The target is a DUF6878 domain-containing protein from Rhodobacterales.

Target sequence: MTNPQIDYAALAAEWRAERETSLKASREALVAQLRTLGISEVTAEYEGYGDSGNVEDVTVQPVEVKLPEALATEVGDFAWSLAYHHHPGFENNEGGYGTLTWDIAADSITLDHADRFVDCSHSYDEGL

Starting nanobody, numbered sequentially along the chain: QVQLVESVGGLVQPGDSLRLSCAASGPDFDRYSFAWFRQVPGKEREFVSHISRRGTTNYADSVEGRFTISRDSAKRTVYLQMNTLAPEDTAAYYCAAYNRFASHVADPDIYESWGQGTLVTVSS

Predicted starting complex, target first:
Amino acid sequence: MTNPQIDYAALAAEWRAERETSLKASREALVAQLRTLGISEVTAEYEGYGDSGNVEDVTVQPVEVKLPEALATEVGDFAWSLAYHHHPGFENNEGGYGTLTWDIAADSITLDHADRFVDCSHSYDEGL
Amino acid sequence: QVQLVESVGGLVQPGDSLRLSCAASGPDFDRYSFAWFRQVPGKEREFVSHISRRGTTNYADSVEGRFTISRDSAKRTVYLQMNTLAPEDTAAYYCAAYNRFASHVADPDIYESWGQGTLVTVSS
């Protein structure tokens, strides 16, 4: 049921634009910090199901560089938020998972995402 | 908690290949990430390779291109294929595992389970 005086499409577009602005700001701050540490690549892995989820691992190249815990948490939070932005509700029901790969020098991100689904096996019995 | 047992290592010549396996027993193999470390007596354990629960791999610079880590859920086993072995690869090799968030996979302290180790000797 919609109120004819409320433009829900315009409101949704405004919220999406606000999320994009927040993600851009986080991205810029994070890439600056990661470059200062000499990191060339970040990989973050995530999973969601049952209306819940988390980031599983955050790894970097060179692998020997220690990422401060607070920064690792921020990277994980960013990865989750970016995945959710592109796949809203992916954690619901059977859920989904994915890998964010971030080329820090180029500031280029790829998101390899999978959604789970239920399939059915049919059978038929006669003569019972 | 997972229990880890490495395969028997060996004595090989420079340039040879050797494959180590690490059998993981216990529940939830697919929830664990694994790594190989190695240790020369008198030195600290050195990170060799890591494979995440999602299959993402990481390697120390000294072995990248020569070593390959892999995992097999059906056999509940992690492998380290070591090619082009050199005398500097001589060490005790350990597999290790963790089942939690991690952000520094080369740090031995994040690993909750360890194998007993297996010796690989590359003659000089």

Every structure and outcome here is computed, and none comes from a measurement.

## Variant 1

What does S33V/R100K, in CDR1 and CDR3, do to the starting design, our first reference?

Prediction: The pair is computed to weaken binding. Binder S33 hydrogen-bonds to target D57, whereas valine has no hydroxyl and only grazes it. Neither arginine nor lysine at 100 makes much contact. Binder Y98 also loses its packing on target D57, so poorer support for that aspartate may outweigh contacts gained elsewhere.

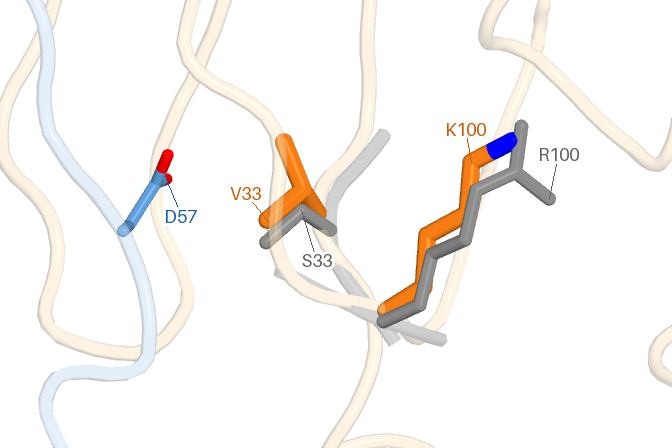
S33V/R100K near target D57, with old side chains gray, new ones orange and target residues blue. In every panel, a dashed line is a polar contact in that particular model; the text counts only contacts that most of the models share.

## Variant 2

How does R31Y/N58I, in CDR1 and CDR2, compare with the reference?

Prediction: This variant is expected to bind more weakly. Binder R31 forms salt bridges with target E47 and E56, while tyrosine finds no lasting contact. Isoleucine at 58 lies against target T59 and V63 but cannot make asparagine's hydrogen bond to Q61. Either polar loss could be responsible.

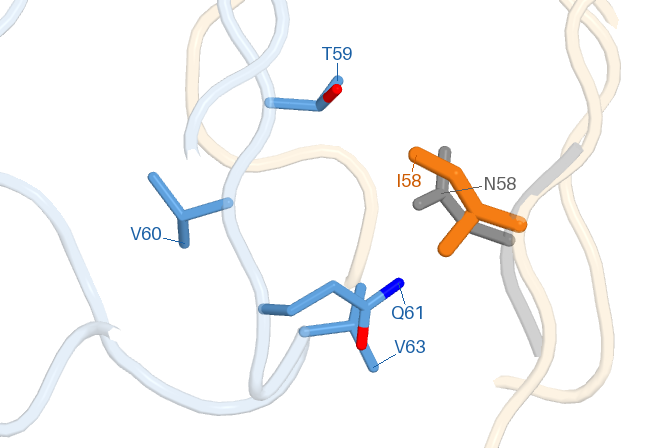
N58I beside target T59, Q61 and V63.

## Variant 3

What follows from A102H/H104D in CDR3?

Prediction: Binding is predicted to diminish sharply. Binder A102 pairs its backbone with those of target E56 and V58, and these hydrogen bonds vanish with histidine. Aspartate at 104 gains a salt bridge to target K66 but gives up a hydrogen bond to the E64 backbone. The new charge pair apparently cannot make up for these losses.

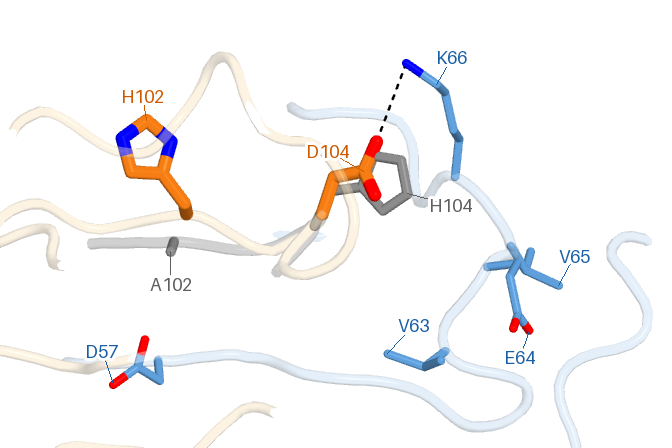
A102H/H104D with target D57, E64 and K66.

## Variant 4

What is the effect of S52G/R100T, in CDR2 and CDR3?

Prediction: The variant is predicted to bind more tightly and becomes the reference. Glycine gives up serine's hydrogen bond to target E45, but binder R53 and R54 gain backbone hydrogen bonds to E45, and R53 also bonds to the target E56 backbone. Position 100 remains marginal to the interface. Removing the side chain at 52 plausibly lets CDR2 settle against the target strand, although neither substitution is tested alone.

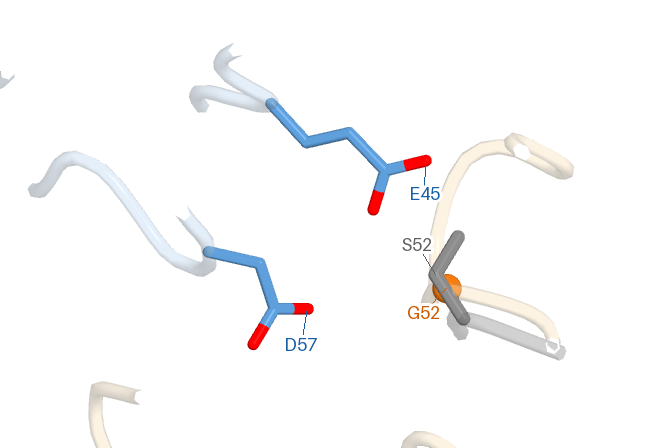
S52G beside target E45 and D57.

## Variant 5

How does R54G in CDR2 fare?

Prediction: It is computed to be highly unfavorable. Binder R54 rests against target E45, E47 and Y97 and forms salt bridges with E47 and E56. Glycine keeps only the backbone hydrogen bond to E45. Arginine's packing and charge pairing seem to be worth far more than any repulsion from nearby target R116.

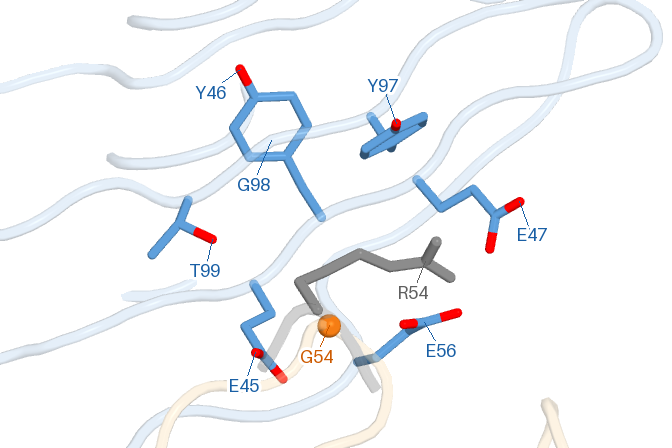
R54G with target E45, E47, E56 and Y97.

## Variant 6

What happens with Y98F/A102V in CDR3?

Prediction: The pair is predicted to weaken binding. Without its hydroxyl, binder residue 98 loses its hydrogen bond and packing with target D57. Valine at 102 loses the backbone pairing with target E56 and V58, perhaps because its branched side chain crowds the strand. Both substitutions are chemically modest, yet either could explain the result.

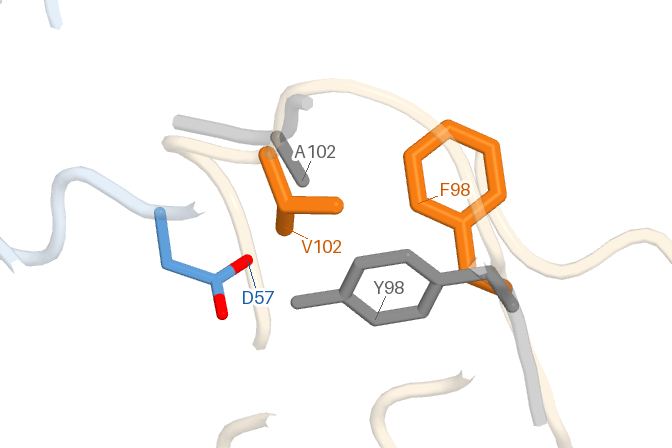
Y98F/A102V near target D57.

## Variant 7

Does T56Y in CDR2 change binding?

Prediction: The substitution is computed to be unfavorable. Binder T56 fits against target T43 and E45, and its hydroxyl hydrogen-bonds to E45. Tyrosine keeps the backbone bond and adds hydrogen bonds to target E41 and T43, but loses the side-chain bond and packing with E45. This suggests that a short hydroxyl group placed at E45 matters more than a longer reach.

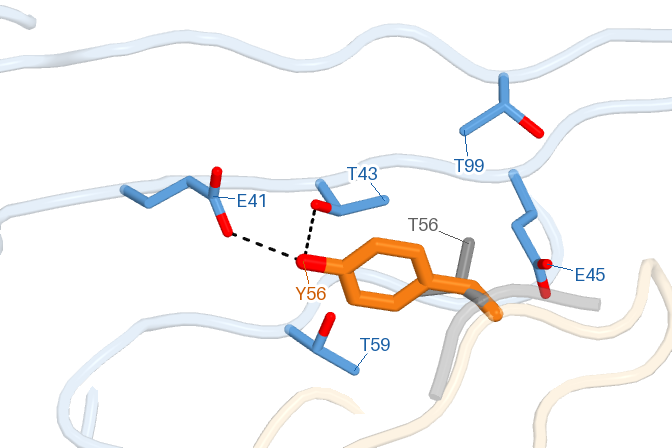
T56Y with target E41, T43 and E45.

## Variant 8

What does G52D/T56Q do in CDR2?

Prediction: It is predicted to be severely damaging. The binder can no longer be placed reliably on the target, so no new contacts can be read. In the reference, binder G52 lies by target E45 and D57, where an aspartate could bring crowding and repulsion. Glutamine also removes the threonine hydroxyl that bonds to E45.

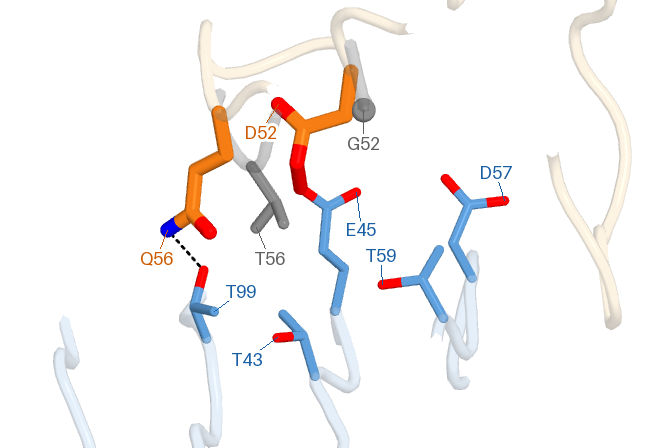
G52D/T56Q with target T43, E45 and D57.

## Variant 9

How does the design respond to G52R/R54N in CDR2?

Prediction: Much weaker binding is expected. The modelled complex is too uncertain to interpret. A positive charge at binder position 52 might seem suited to target E45 and D57, but arginine probably lacks room there. Asparagine at 54, meanwhile, cannot form the reference's salt bridges with target E47 and E56.

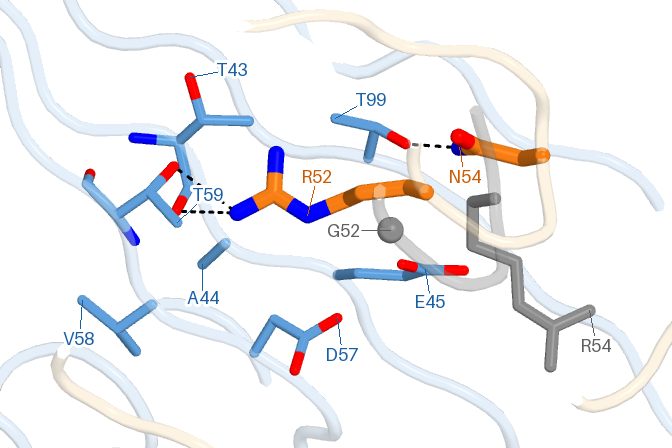
G52R/R54N with target E45, D57 and T59.

## Variant 10

What about G52N/R54N at the same positions?

Prediction: This pair is also computed to diminish binding greatly. Again no dependable binding arrangement emerges. A smaller, neutral residue at binder position 52 does not rescue the design, but R54N is present here too, so added bulk at 52 cannot be separated from the loss of arginine at 54.

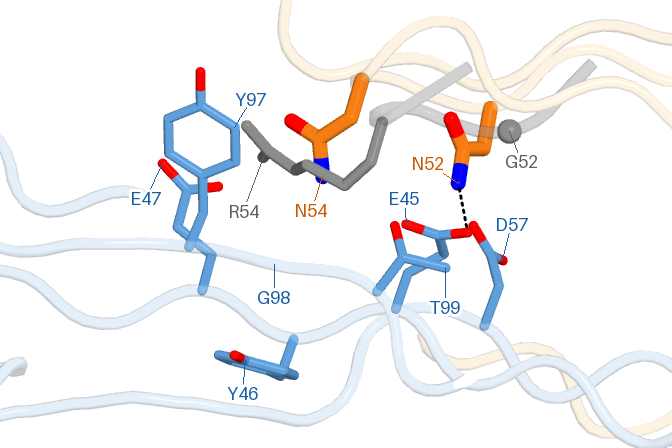
G52N/R54N with target E45, E47, D57 and Y97.

## Variant 11

Where does G52S/N58Q, in CDR2, leave binding?

Prediction: The variant is predicted to bind more weakly. Serine regains its hydrogen bond to target E45, and glutamine bonds to target T59 as well as Q61. However, binder R53, R54 and G55 lose their backbone hydrogen bonds to E45. This largely reverses the shift in variant 4 and suggests that a close backbone approach counts for more than these side-chain bonds.

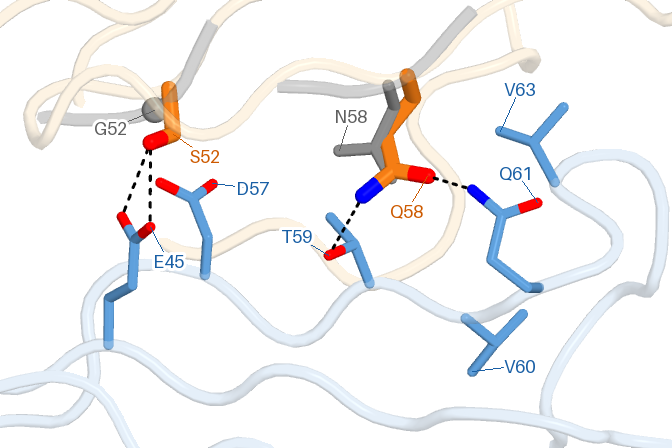
G52S/N58Q with target E45, T59 and Q61.

## Variant 12

What comes of G55L/S103Y, in CDR2 and CDR3?

Prediction: The pair is predicted to strengthen binding and is carried forward in the new reference. Binder S103 hardly reaches the target, whereas tyrosine lies against target L67 and the helix residues E69 and A72. Leucine at 55 simply keeps glycine's backbone hydrogen bond to target E45. The ring's added packing is the likelier cause, though a contribution from leucine is possible.

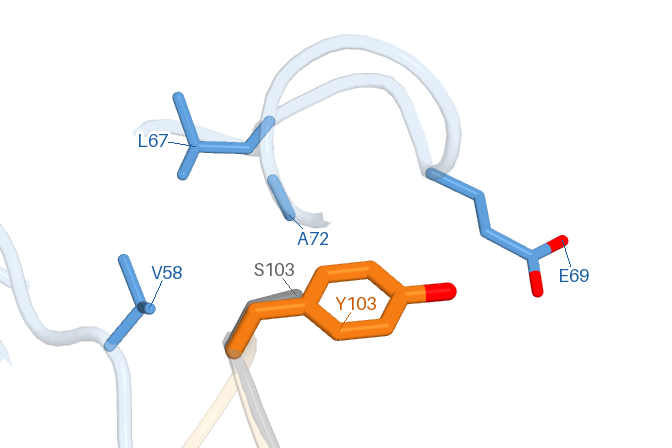
S103Y with target L67, E69 and A72.

## Variant 13

How does G52T/Y103S, in CDR2 and CDR3, compare?

Prediction: It is computed to weaken binding substantially. Serine at 103 gives up the ring's packing on target L67, E69 and A72. Threonine at 52 contacts target D57 and hydrogen-bonds to E45, but binder R53, R54 and L55 lose their backbone bonds to E45. Both loops lose contacts, and the cost may be shared.

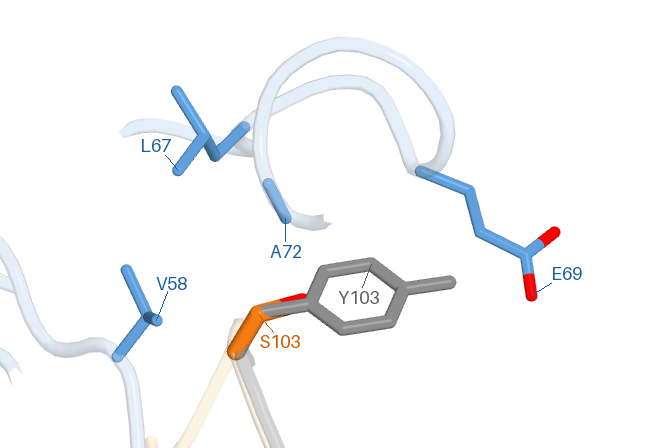
Y103S with target L67, E69 and A72.

## Variant 14

What does H104Y do in CDR3?

Prediction: It is predicted to boost binding, and this variant becomes the reference. Binder H104 touches target K66 and hydrogen-bonds to the L67 backbone. Tyrosine loses that bond but lies along target E64, V65 and K66. The larger ring's broader cover of this loop probably accounts for the gain.

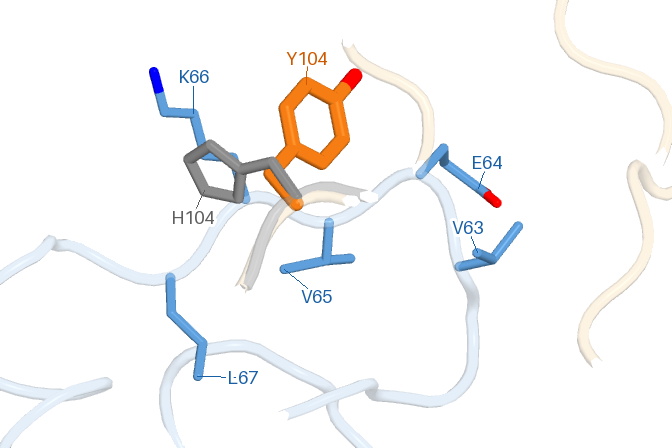
H104Y with target E64, V65, K66 and L67.

## Variant 15

What is the effect of R54E in CDR2?

Prediction: The substitution is computed to be unfavorable. Glutamate replaces the salt bridges to target E47 and E56 with a like charge beside them. It still packs against target E45 and Y97 and keeps the backbone hydrogen bond. That retained packing may explain why the penalty is smaller than for R54G, although the references differ.

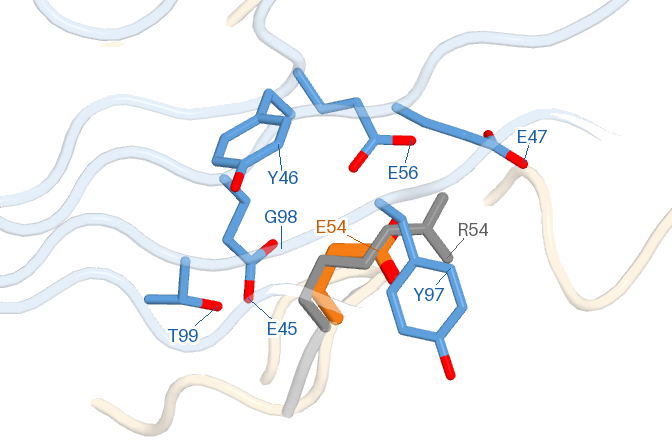
R54E with target E45, E47, E56 and Y97.

## Variant 16

How does R53N in CDR2 fare?

Prediction: The variant is expected to bind far more weakly. Binder R53 forms a salt bridge with target D57, leans on E56 and makes backbone-mediated hydrogen bonds with E45 and E56. Asparagine manages only a hydrogen bond to E56, and binder L55 loses its backbone bond to target E45. Arginine's length and charge appear to anchor the loop across these acidic strands.

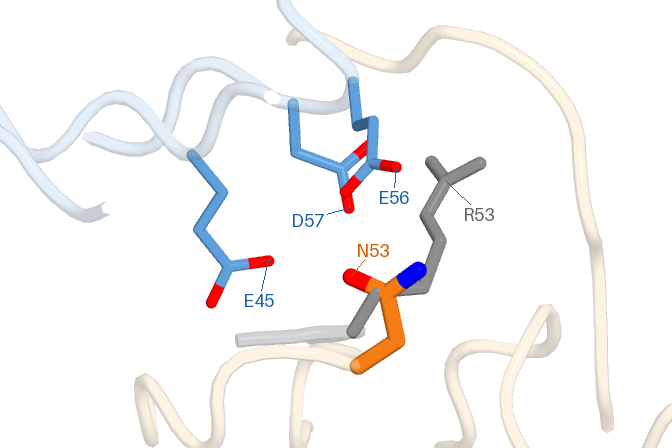
R53N with target E45, E56 and D57.

## Variant 17

What happens with T56N/A102Y, in CDR2 and CDR3?

Prediction: The pair is predicted to be very damaging. Asparagine at 56 hydrogen-bonds its side chain to target T59 instead of E45. Tyrosine at 102 keeps the backbone pairing with target V58 but loses it with E56. Both losses echo earlier variants at these positions, though the contacts alone do not clearly explain so large a drop.

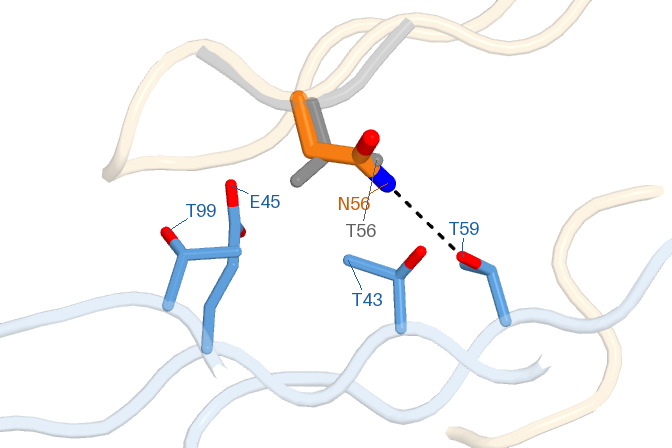
T56N with target T43, E45 and T59.

## What this target wants from a binder

The best design is variant 14, which carries S52G/G55L/R100T/S103Y/H104Y. It is predicted to bind much more tightly than the starting nanobody, and its interface is modelled with confidence.

Final sequence: QVQLVESVGGLVQPGDSLRLSCAASGPDFDRYSFAWFRQVPGKEREFVSHIGRRLTTNYADSVEGRFTISRDSAKRTVYLQMNTLAPEDTAAYYCAAYNTFAYYVADPDIYESWGQGTLVTVSS

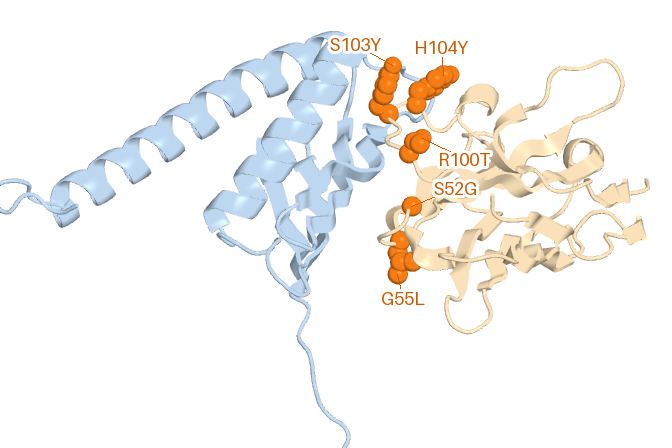
The final complex, with the target pale blue, the binder pale orange and side chains that differ from the start as orange spheres.

In CDR2, the predictions favor a loop that lies close to the target's acidic strands. Arginines at binder positions 53 and 54 pair with target D57, E47 and E56, while threonine at 56 offers a hydroxyl to target E45. Glycine at 52 appears to make room for backbone hydrogen bonds to E45. Every variant that adds a side chain there fares worse, though each also carries another substitution.

In CDR3, the predictions favor a small alanine at 102, whose backbone pairs with target E56 and V58, followed by tyrosines at 103 and 104 that cover the target's loop and helix from E64 to A72. Binder F101 and V105 add hydrophobic packing but are never varied.

Binder S33 and Y98, which hydrogen-bond to target D57, and binder N58, which bonds to target Q61, also seem worth keeping, on the evidence of paired substitutions. Binder L55 and T100 have no demonstrated benefit of their own.

The predictions argue against removing either CDR2 arginine, placing a negative charge by the acidic strands, enlarging positions 52, 56 or 102, and trading backbone hydrogen bonds for new side-chain contacts.